Swaps on a nanobody facing a DUF2442 domain-containing protein

The surface that the binder covers is a strand edge, a nearby loop and the start of a helix. It is largely greasy, with a few charged residues and several exposed backbone groups. The target is a DUF2442 domain-containing protein from Methylobacterium, and the binder is a nanobody (VHH). Every structure here is computed, and every outcome is a modelled ranking, not a measured affinity.

Target sequence: MDEEDYALATARGQARANEPRAVGARYLSVPDTLVVTLSTGMELHVPVARIEGLAQAAAEDLHEIEVSPAGTGLHFPRLDADVYVPGLLAGITGSARWMARLPAAQAPAA
Starting binder sequence: QVQLVESGGGLVQAGGSLRLSCAASGLTLSSLDVGWFRQAPGKEREFVAAIAIDGSTEYADSVKGRFTISRDNSKNTQYLQMNSLKPEDTAVYYCAAWSFKPSDFEGFGFYWGQGTQVTVSS

Co-folded model of the target and the binder:
Amino acid sequence: MDEEDYALATARGQARANEPRAVGARYLSVPDTLVVTLSTGMELHVPVARIEGLAQAAAEDLHEIEVSPAGTGLHFPRLDADVYVPGLLAGITGSARWMARLPAAQAPAA
Amino acid sequence: QVQLVESGGGLVQAGGSLRLSCAASGLTLSSLDVGWFRQAPGKEREFVAAIAIDGSTEYADSVKGRFTISRDNSKNTQYLQMNSLKPEDTAVYYCAAWSFKPSDFEGFGFYWGQGTQVTVSS
Repeated sequence: MDEEDYALATARGQARANEPRAVGARYLSVPDTLVVTLSTGMELHVPVARIEGLAQAAAEDLHEIEVSPAGTGLHFPRLDADVYVPGLLAGITGSARWMARLPAAQAPAA
Repeated sequence: QVQLVESGGGLVQAGGSLRLSCAASGLTLSSLDVGWFRQAPGKEREFVAAIAIDGSTEYADSVKGRFTISRDNSKNTQYLQMNSLKPEDTAVYYCAAWSFKPSDFEGFGFYWGQGTQVTVSS
């Protein structure tokens, strides 16, 4: 683990202490959405198109999801892809370049 | 302990300028994607600007040509120079630093600052 990875691992530990955790996850092919059930009882709905690593996956590869024991990670075995749940909660779903390419949030109707 | 601390927000008239600063401790900004997001009342947090790990800069369309992001590695600090401010730029601005590794979530992490209010009056 290099110095950057160590610092990030330590900081993730602190950030995760007070945040909701995933207790379940599923994929809905219509409307192409990752749904995460949180320890608070609420659901987080994230369009797969916003998530780097998932956005171009075939739908059949998105249905199998493993939730980590701590509830901070989702693993997609058919893609060998991971999603960090605190990232979803914060709205960071990719690298800086990925985030810059995402469509802006739609303005609410006046 | 990791901290990102924003400063430089305030009240400014339309057409004015502000420079936001974000000082980091407990992590090294030069090794991360770094940037700014903002949230106006009743709206979702939106991307504003970033410096990718490779040093390239990215901007939301709504701020291109008016905002400039920069980083001073010797001070472990990033900056957002905001020029030609408009009332629609009014928001809480959040400093962010993150690393994204899609095949290994243990290598993925992110940090937010507490936010600094920017208010642009007409």

Numbers simply count along each chain, not by an antibody scheme. On the target, the patch includes E52, D82, Y84, I92 to A96, R97, M99 and A100. The binder meets it mainly through its third loop (CDR3), with D33 in CDR1, E58 in CDR2 and some framework residues alongside. All swaps are in the binder, and each mutant is compared with the best design so far.

1. What happens with I51R/F110Y/Y111F? In CDR2, I51 only grazes the target's A96. In CDR3, F110 lies against Y84, P86, G87, A90 and I92, while the Y111 side chain hydrogen-bonds to the backbone of A11 and R12. Prediction: the mutant is tolerated, scoring about level, and the starting design stays the best. Y110 gains hydrogen bonds to E19 and the backbone of P86 but loses contact with G87 and I92; R51 and F111 hold nothing steadily. Polar gains may offset the losses.

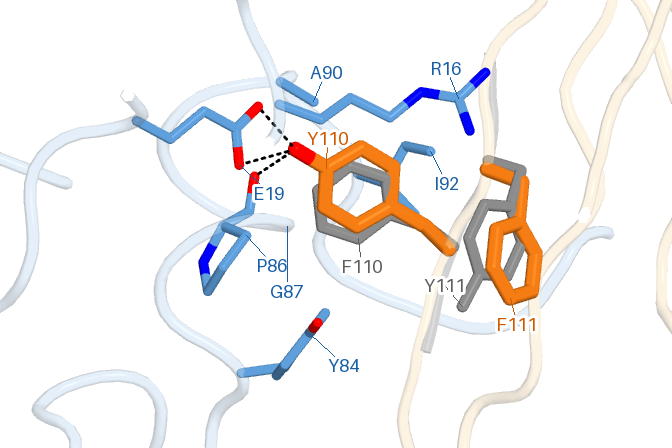
F110Y/Y111F beside target residues including E19, Y84, P86 and I92, with the old side chains gray, the new ones orange and the target's residues blue. Only one of the repeated predictions is pictured each time, with dashes for its possible hydrogen bonds; the discussion ignores those that don't recur across predictions.

2. Does L27K/E106D help or hurt? L27 is in CDR1 and E106 in CDR3, and neither has a steady target contact. Prediction: the mutant scores below the best design so far, which is kept. The model gives no reliable pose, so the contacts do not explain the drop.

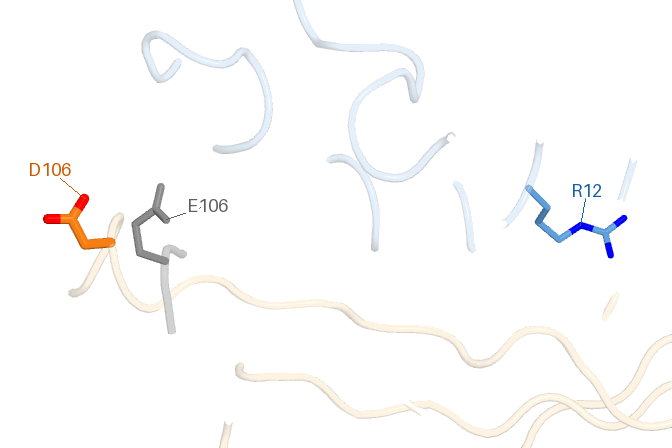
E106D, shown with the target's R12.

3. How does W98F/F100L/S103G fare, all in CDR3? W98 lies against the target's I92, S95 and A96, and its side chain hydrogen-bonds to the backbone of G94. F100 covers E52, T93, G94 and S95, and S103 grazes D80 and D82. Prediction: binding is weaker, and the starting design remains the best. No trustworthy pose emerges, but all three swaps shrink the side chain, which probably costs contact area.

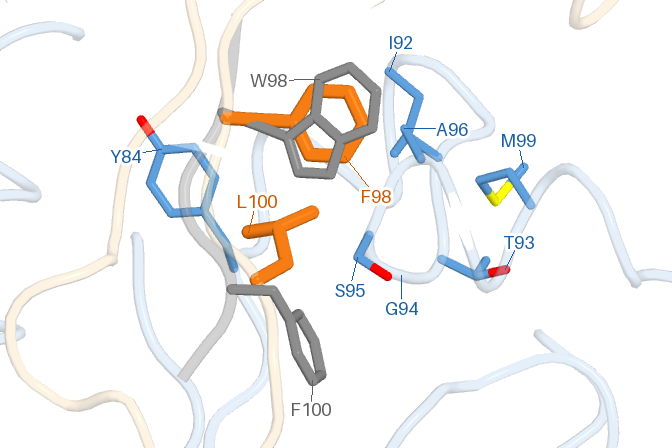
W98F and F100L, with target residues including I92, G94, S95 and A96.

4. Where does L27E/G109S/F110L land? L27 has no steady contact, G109 just reaches the target's Y84, and F110 covers Y84, P86, G87, A90 and I92. Prediction: this is a neutral change, and the best design so far is unchanged. The pose shifts; L110 keeps I92, and its backbone hydrogen-bonds to R16. E27 and S109 touch nothing steadily. The shifted pose may make up for the smaller residue at 110.

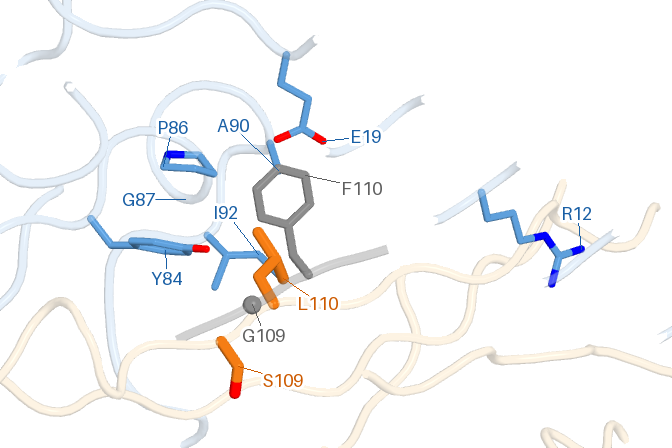
F110L and G109S near target residues including Y84, P86, A90 and I92.

5. What does L32Y/F100W do? L32, in CDR1, has only slight contact with the target's L8, while F100 lies over E52, T93, G94 and S95. Prediction: the mutant is advantageous and becomes the best design so far. W100 now reaches I51 and I92 as well as E52, T93 and G94, and its side chain hydrogen-bonds to the backbone of E52. Y32 makes no steady contact. Tryptophan's larger, partly polar ring likely suits this spot, though the two swaps are not separated.

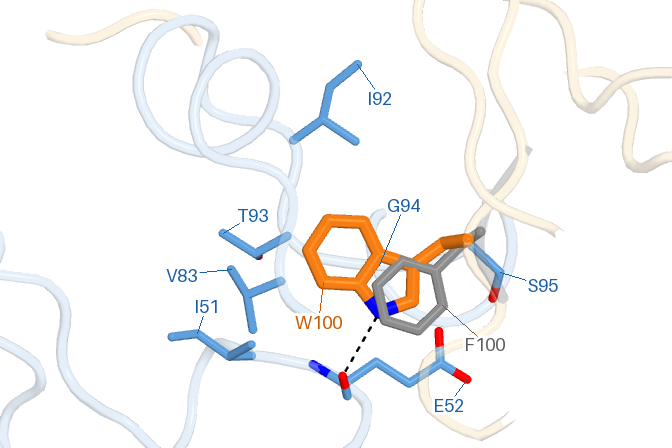
F100W among target residues including I51, E52, I92 and G94.

6. Can leucine serve at two sites, as D33L/P102L? The D33 side chain hydrogen-bonds to the backbone of the target's A96 and rests on that residue. P102 sits against G53 and shares a backbone-to-backbone hydrogen bond with D82. Prediction: the pair is strongly damaging, and the best design so far stands. The pose is unreliable; one likely factor is that leucine's side chain cannot hydrogen-bond as D33 does.

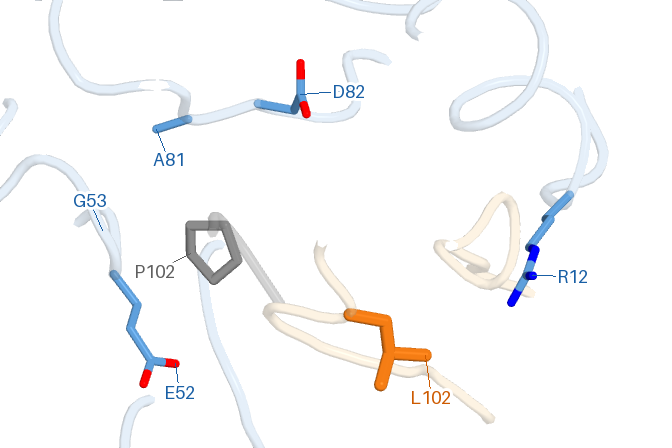
P102L beside target residues including E52, G53 and D82.

7. What follows from W100F/P102G? W100 covers the target's I51, E52, I92, T93 and G94 and bonds to the backbone of E52; P102 touches G53 and pairs with D82 through backbone. Prediction: the mutant is expected to reduce affinity, so it is not carried forward. The pose shifts. F100 keeps E52, T93 and G94 only, while G102 keeps the D82 bond but loses G53. Phenylalanine is smaller and has no polar group to replace the lost hydrogen bond.

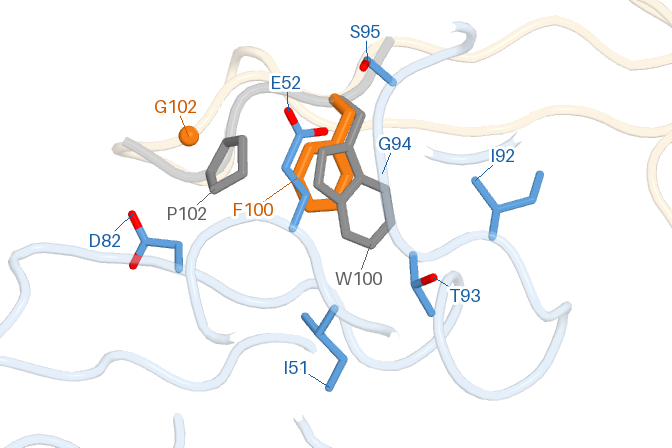
W100F and P102G, with target residues including I51, E52, D82 and I92.

8. How does W98I/W100S/P102S rank? W98 rests on the target's I92, S95 and A96 and bonds to the backbone of G94; W100 and P102 hold the contacts just described. Prediction: binding is far weaker, and the best design so far does not change. No pose can be relied on, but losing two large aromatic rings at once plausibly strips away much of the greasy contact.

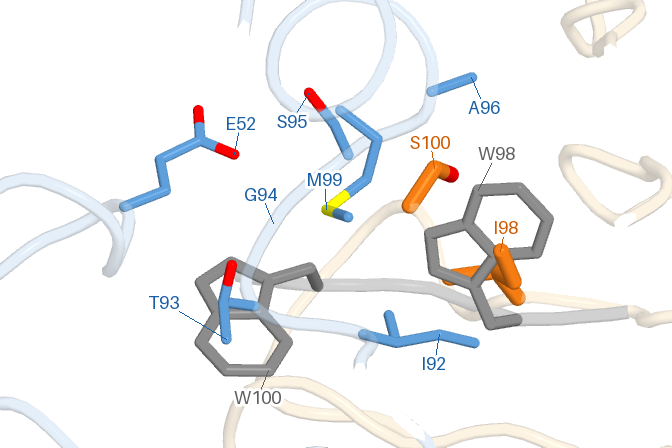
W100S and W98I near target residues including E52, I92, G94 and A96.

9. Is D33A/W100M acceptable? D33 bonds to the backbone of the target's A96, and W100 spans I51 to G94 with its bond to E52. Prediction: it is severely damaging, and the previous best is retained. The modelled pose is too uncertain to read. Alanine has no group to replace the acid's hydrogen bond, and methionine is not aromatic; either could contribute.

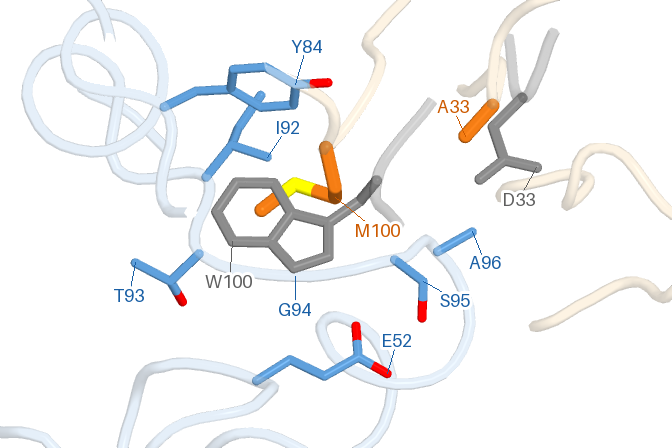
W100M and D33A, with target residues including E52, T93, G94 and A96.

10. What if D33L comes with D54A instead? D33 makes its usual bond to the target's A96, and D54, in CDR2, has a faint contact with R97. Prediction: the mutant scores far below the best design so far, which is kept. Again no dependable pose appears. Both swaps remove an acid, and the loss at 33 is the likelier problem because D33 has the firmer contact.

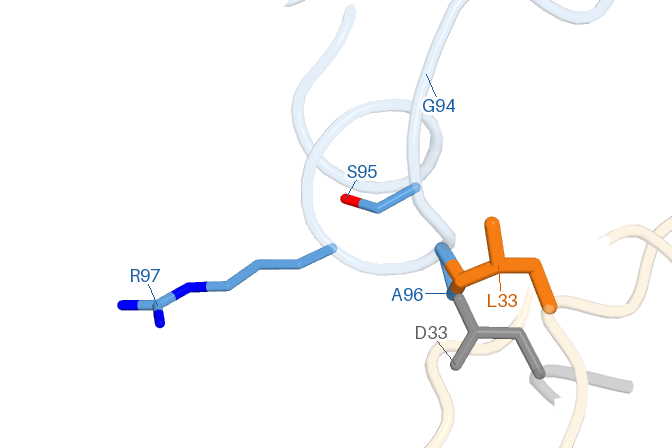
D33L with the target's G94, S95, A96 and R97.

11. How does E58Y/F110L compare? E58 lies against the target's R97 and A100 and forms a salt bridge with R97. F110 touches Y84, G87 and I92 and shares a backbone hydrogen bond with Q14. Prediction: the mutant is predicted to improve binding and becomes the best design so far. Y58 covers A96, R97 and A100, W100 adds V83 and Y84, and L110 makes only light contacts. Tyrosine's broad ring may outweigh the lost salt bridge, but the swaps came together.

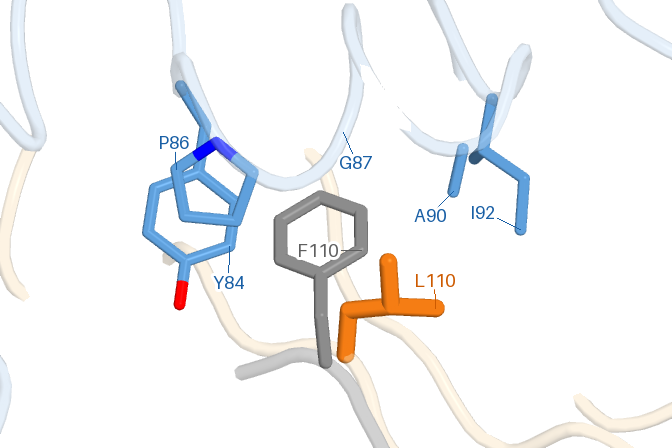
F110L among target residues including Y84, P86, A90 and I92.

12. Will a different aromatic do, as W100Y/P102N? W100 now touches the target's E52, V83, Y84, I92, T93 and G94 and bonds to the backbone of E52; P102 still holds G53 and D82. Prediction: affinity is expected to fall sharply, and the mutant is dropped. Y100 keeps only E52, T93 and G94, N102 just grazes D80 and D82, and F105 loses D82. Tyrosine's smaller ring probably covers less.

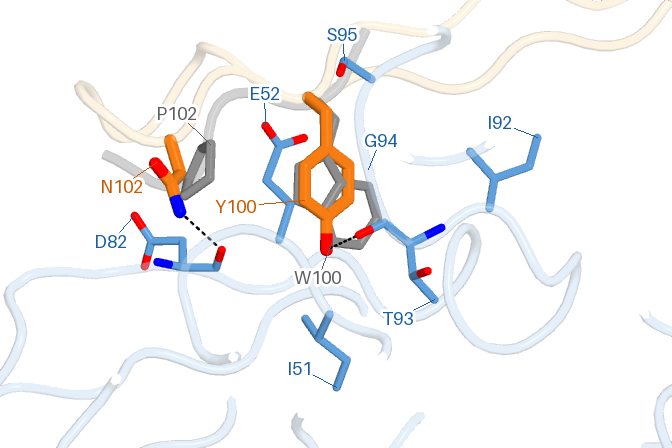
W100Y and P102N beside target residues including E52, D82, I92 and G94.

13. What becomes of A50P/W98F/W100S? A50, in CDR2, rests on the target's A96; W98 and W100 hold the G94 and E52 backbones respectively, along with their greasy contacts. Prediction: the mutant is highly damaging, leaving the best design so far in place. The pose is not reliable. Serine is far smaller than tryptophan, a plausible part of the loss, though three swaps are mixed here.

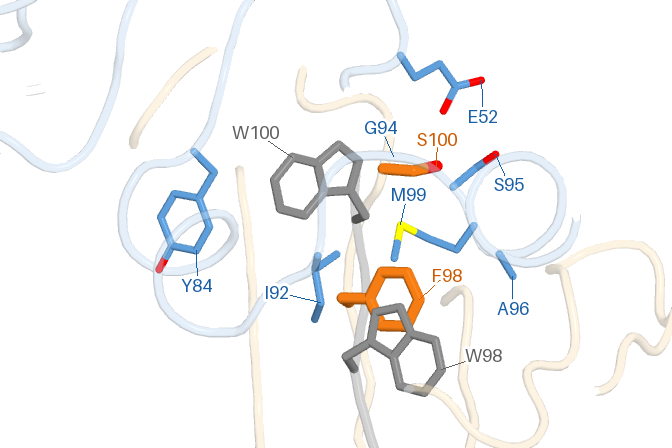
W100S and W98F, with target residues including E52, I92, G94 and A96.

14. What does W100F/F105Y bring? W100 has the broad contacts listed above, and F105 lies against the target's G73, D82 and Y84. Prediction: binding is weaker, and the earlier best holds. F100 touches E52, T93, G94 and S95. Y105 covers S68, G73 and D82, and the backbones of Y105 and D104 hydrogen-bond to D82, while P102 loses G53. These polar gains apparently do not repay the smaller ring at 100.

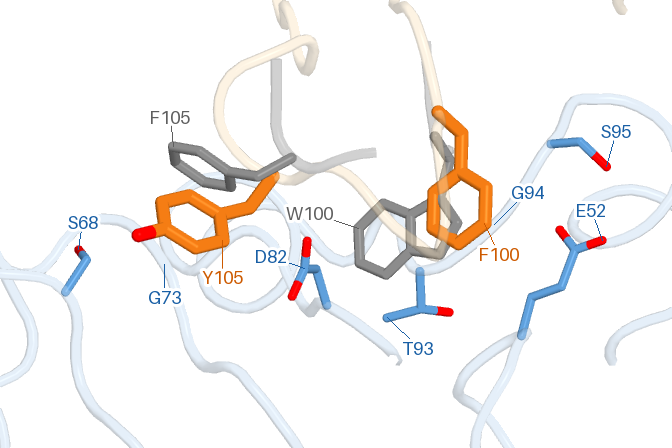
W100F and F105Y near target residues including E52, G73, D82 and G94.

15. Can an amide replace the acid, in D33N/E106I/G109T? D33 bonds to the backbone of the target's A96, E106 weakly meets R12, and G109 brushes Y84. Prediction: the mutant is strongly damaging and is set aside. N33 still touches A96 but loses the hydrogen bond; I106 and T109 have no steady contact. L110 gains I92, yet W98 loses S95, W100 loses V83 and P102 loses G53. The missing acid is a likely contributor.

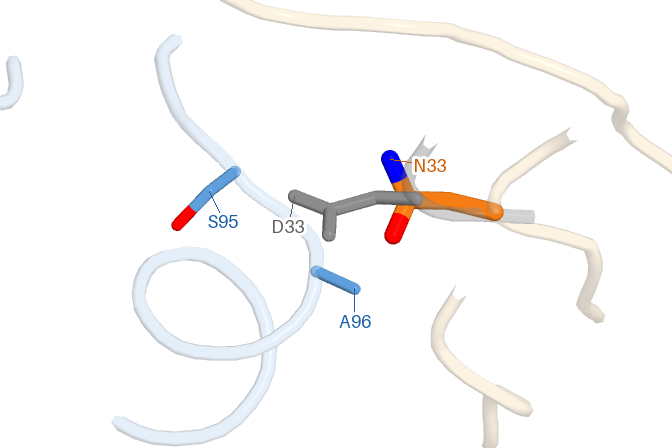
D33N with the target's S95 and A96.

16. How does Y58S/S103A/D104L do? Y58 covers the target's A96, R97 and A100, S103 lightly meets D80, and D104 sits near D82, a like charge. Prediction: binding is much weaker, so the best design so far is retained. The pose cannot be trusted, but serine is too small to replace tyrosine's surface. Removing the acid at 104 does not rescue the mutant.

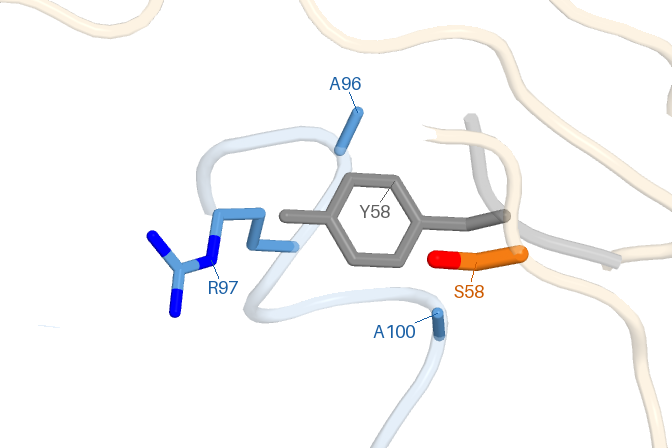
Y58S beside the target's A96, R97 and A100.

17. What is the effect of D33E/S99P/F108L? D33 holds the backbone of the target's A96, S99 has no steady contact, and F108 lies against D82, V83 and Y84. Prediction: the mutant scores above its predecessor and is the new best design so far. The pose shifts. E33 keeps the A96 bond and adds S95, P99 rests on Y84, and L108 retains only a slight touch there. W100 now hydrogen-bonds to E52 itself. Keeping the acid at 33 and adding greasy contact at 99 may both help; neither is isolated.

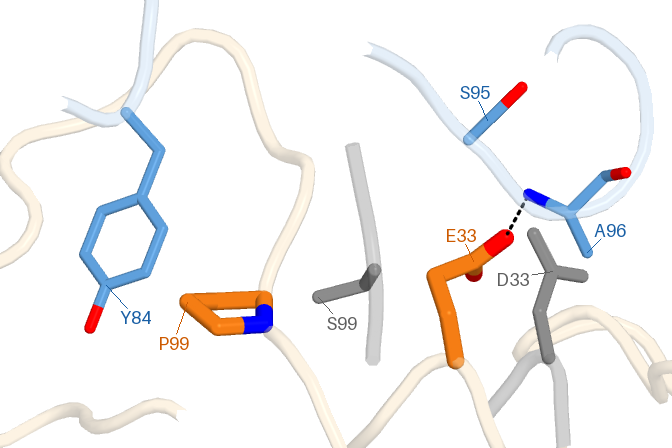
D33E and S99P near the target's Y84, S95 and A96.

18. What happens with P99E/G109Q? P99 rests on the target's Y84, which G109 also grazes. Prediction: the mutant is severely damaging and is not kept. E99 has no steady contact, and Q109 still only grazes Y84. F105 gains H75 but loses V83 and Y84, W100 loses Y84, and L108 and L110 gain Y84 and I92. A charged side chain probably fits poorly beside the tyrosine.

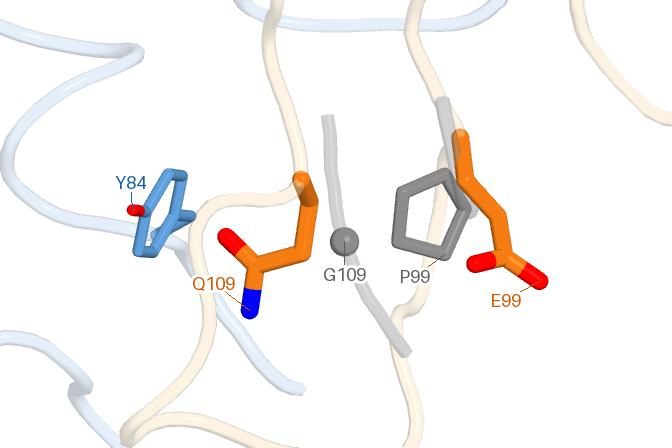
G109Q and P99E with the target's Y84.

19. And P99R/W100P? P99 lies on the target's Y84, and W100 covers E52, Y84, T93, G94 and S95, with a hydrogen bond to E52. Prediction: this pair greatly impairs binding, and the best design so far stays. R99 finds no steady contact and P100 keeps only S95. P102 gains Y84, but F105 loses V83. Proline lacks tryptophan's aromatic surface, a likely cost.

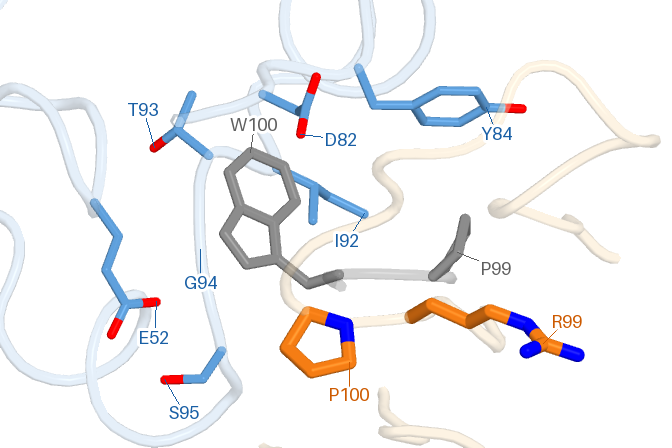
W100P and P99R, with target residues including E52, Y84, T93 and S95.

The overall best is the mutant from question 17, which ranks far above the starting design. It carries L32Y, D33E, E58Y, S99P, F100W, F108L and F110L, and its modelled interface is held with moderate confidence.

Final binder sequence: QVQLVESGGGLVQAGGSLRLSCAASGLTLSSYEVGWFRQAPGKEREFVAAIAIDGSTYYADSVKGRFTISRDNSKNTQYLQMNSLKPEDTAVYYCAAWPWKPSDFEGLGLYWGQGTQVTVSS

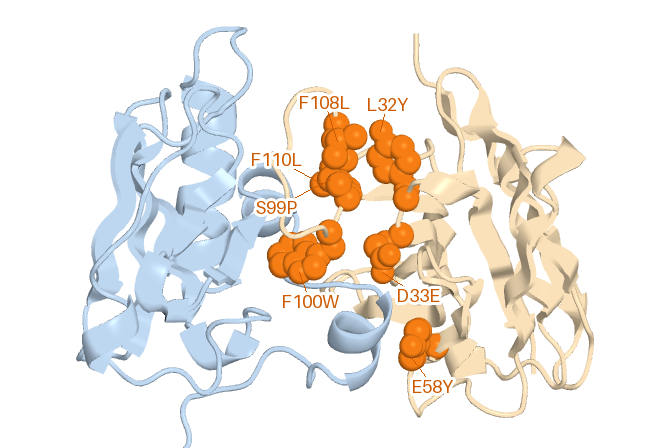
The whole final complex, with the target pale blue, the binder pale orange and the side chains that differ from the start as orange spheres.

What does this target want from a binder? The predictions favor a large aromatic at 100, best as tryptophan, over E52 and the T93 to S95 loop: every mutant that replaces W100 ranks lower, though always with a partner swap. They favor an acid at 33 to hold the backbone of A96, since leucine, alanine and asparagine all appear in losing mutants while glutamate appears in a winning one. At 58, tyrosine over A96, R97 and A100 looks better than glutamate or serine. At 99, proline against Y84 is favored over either charge tried.

W98, beside I92 and the backbone of G94, and P102, near G53 and D82, are best left alone, because every mutant that changes them does worse, again in combination. Position 110 is more forgiving: phenylalanine, tyrosine and leucine all appear in designs that hold level or improve. What to avoid is shrinking the tryptophans, losing the acid at 33, or placing charge at 99. Single swaps would be needed to settle how much each position contributes.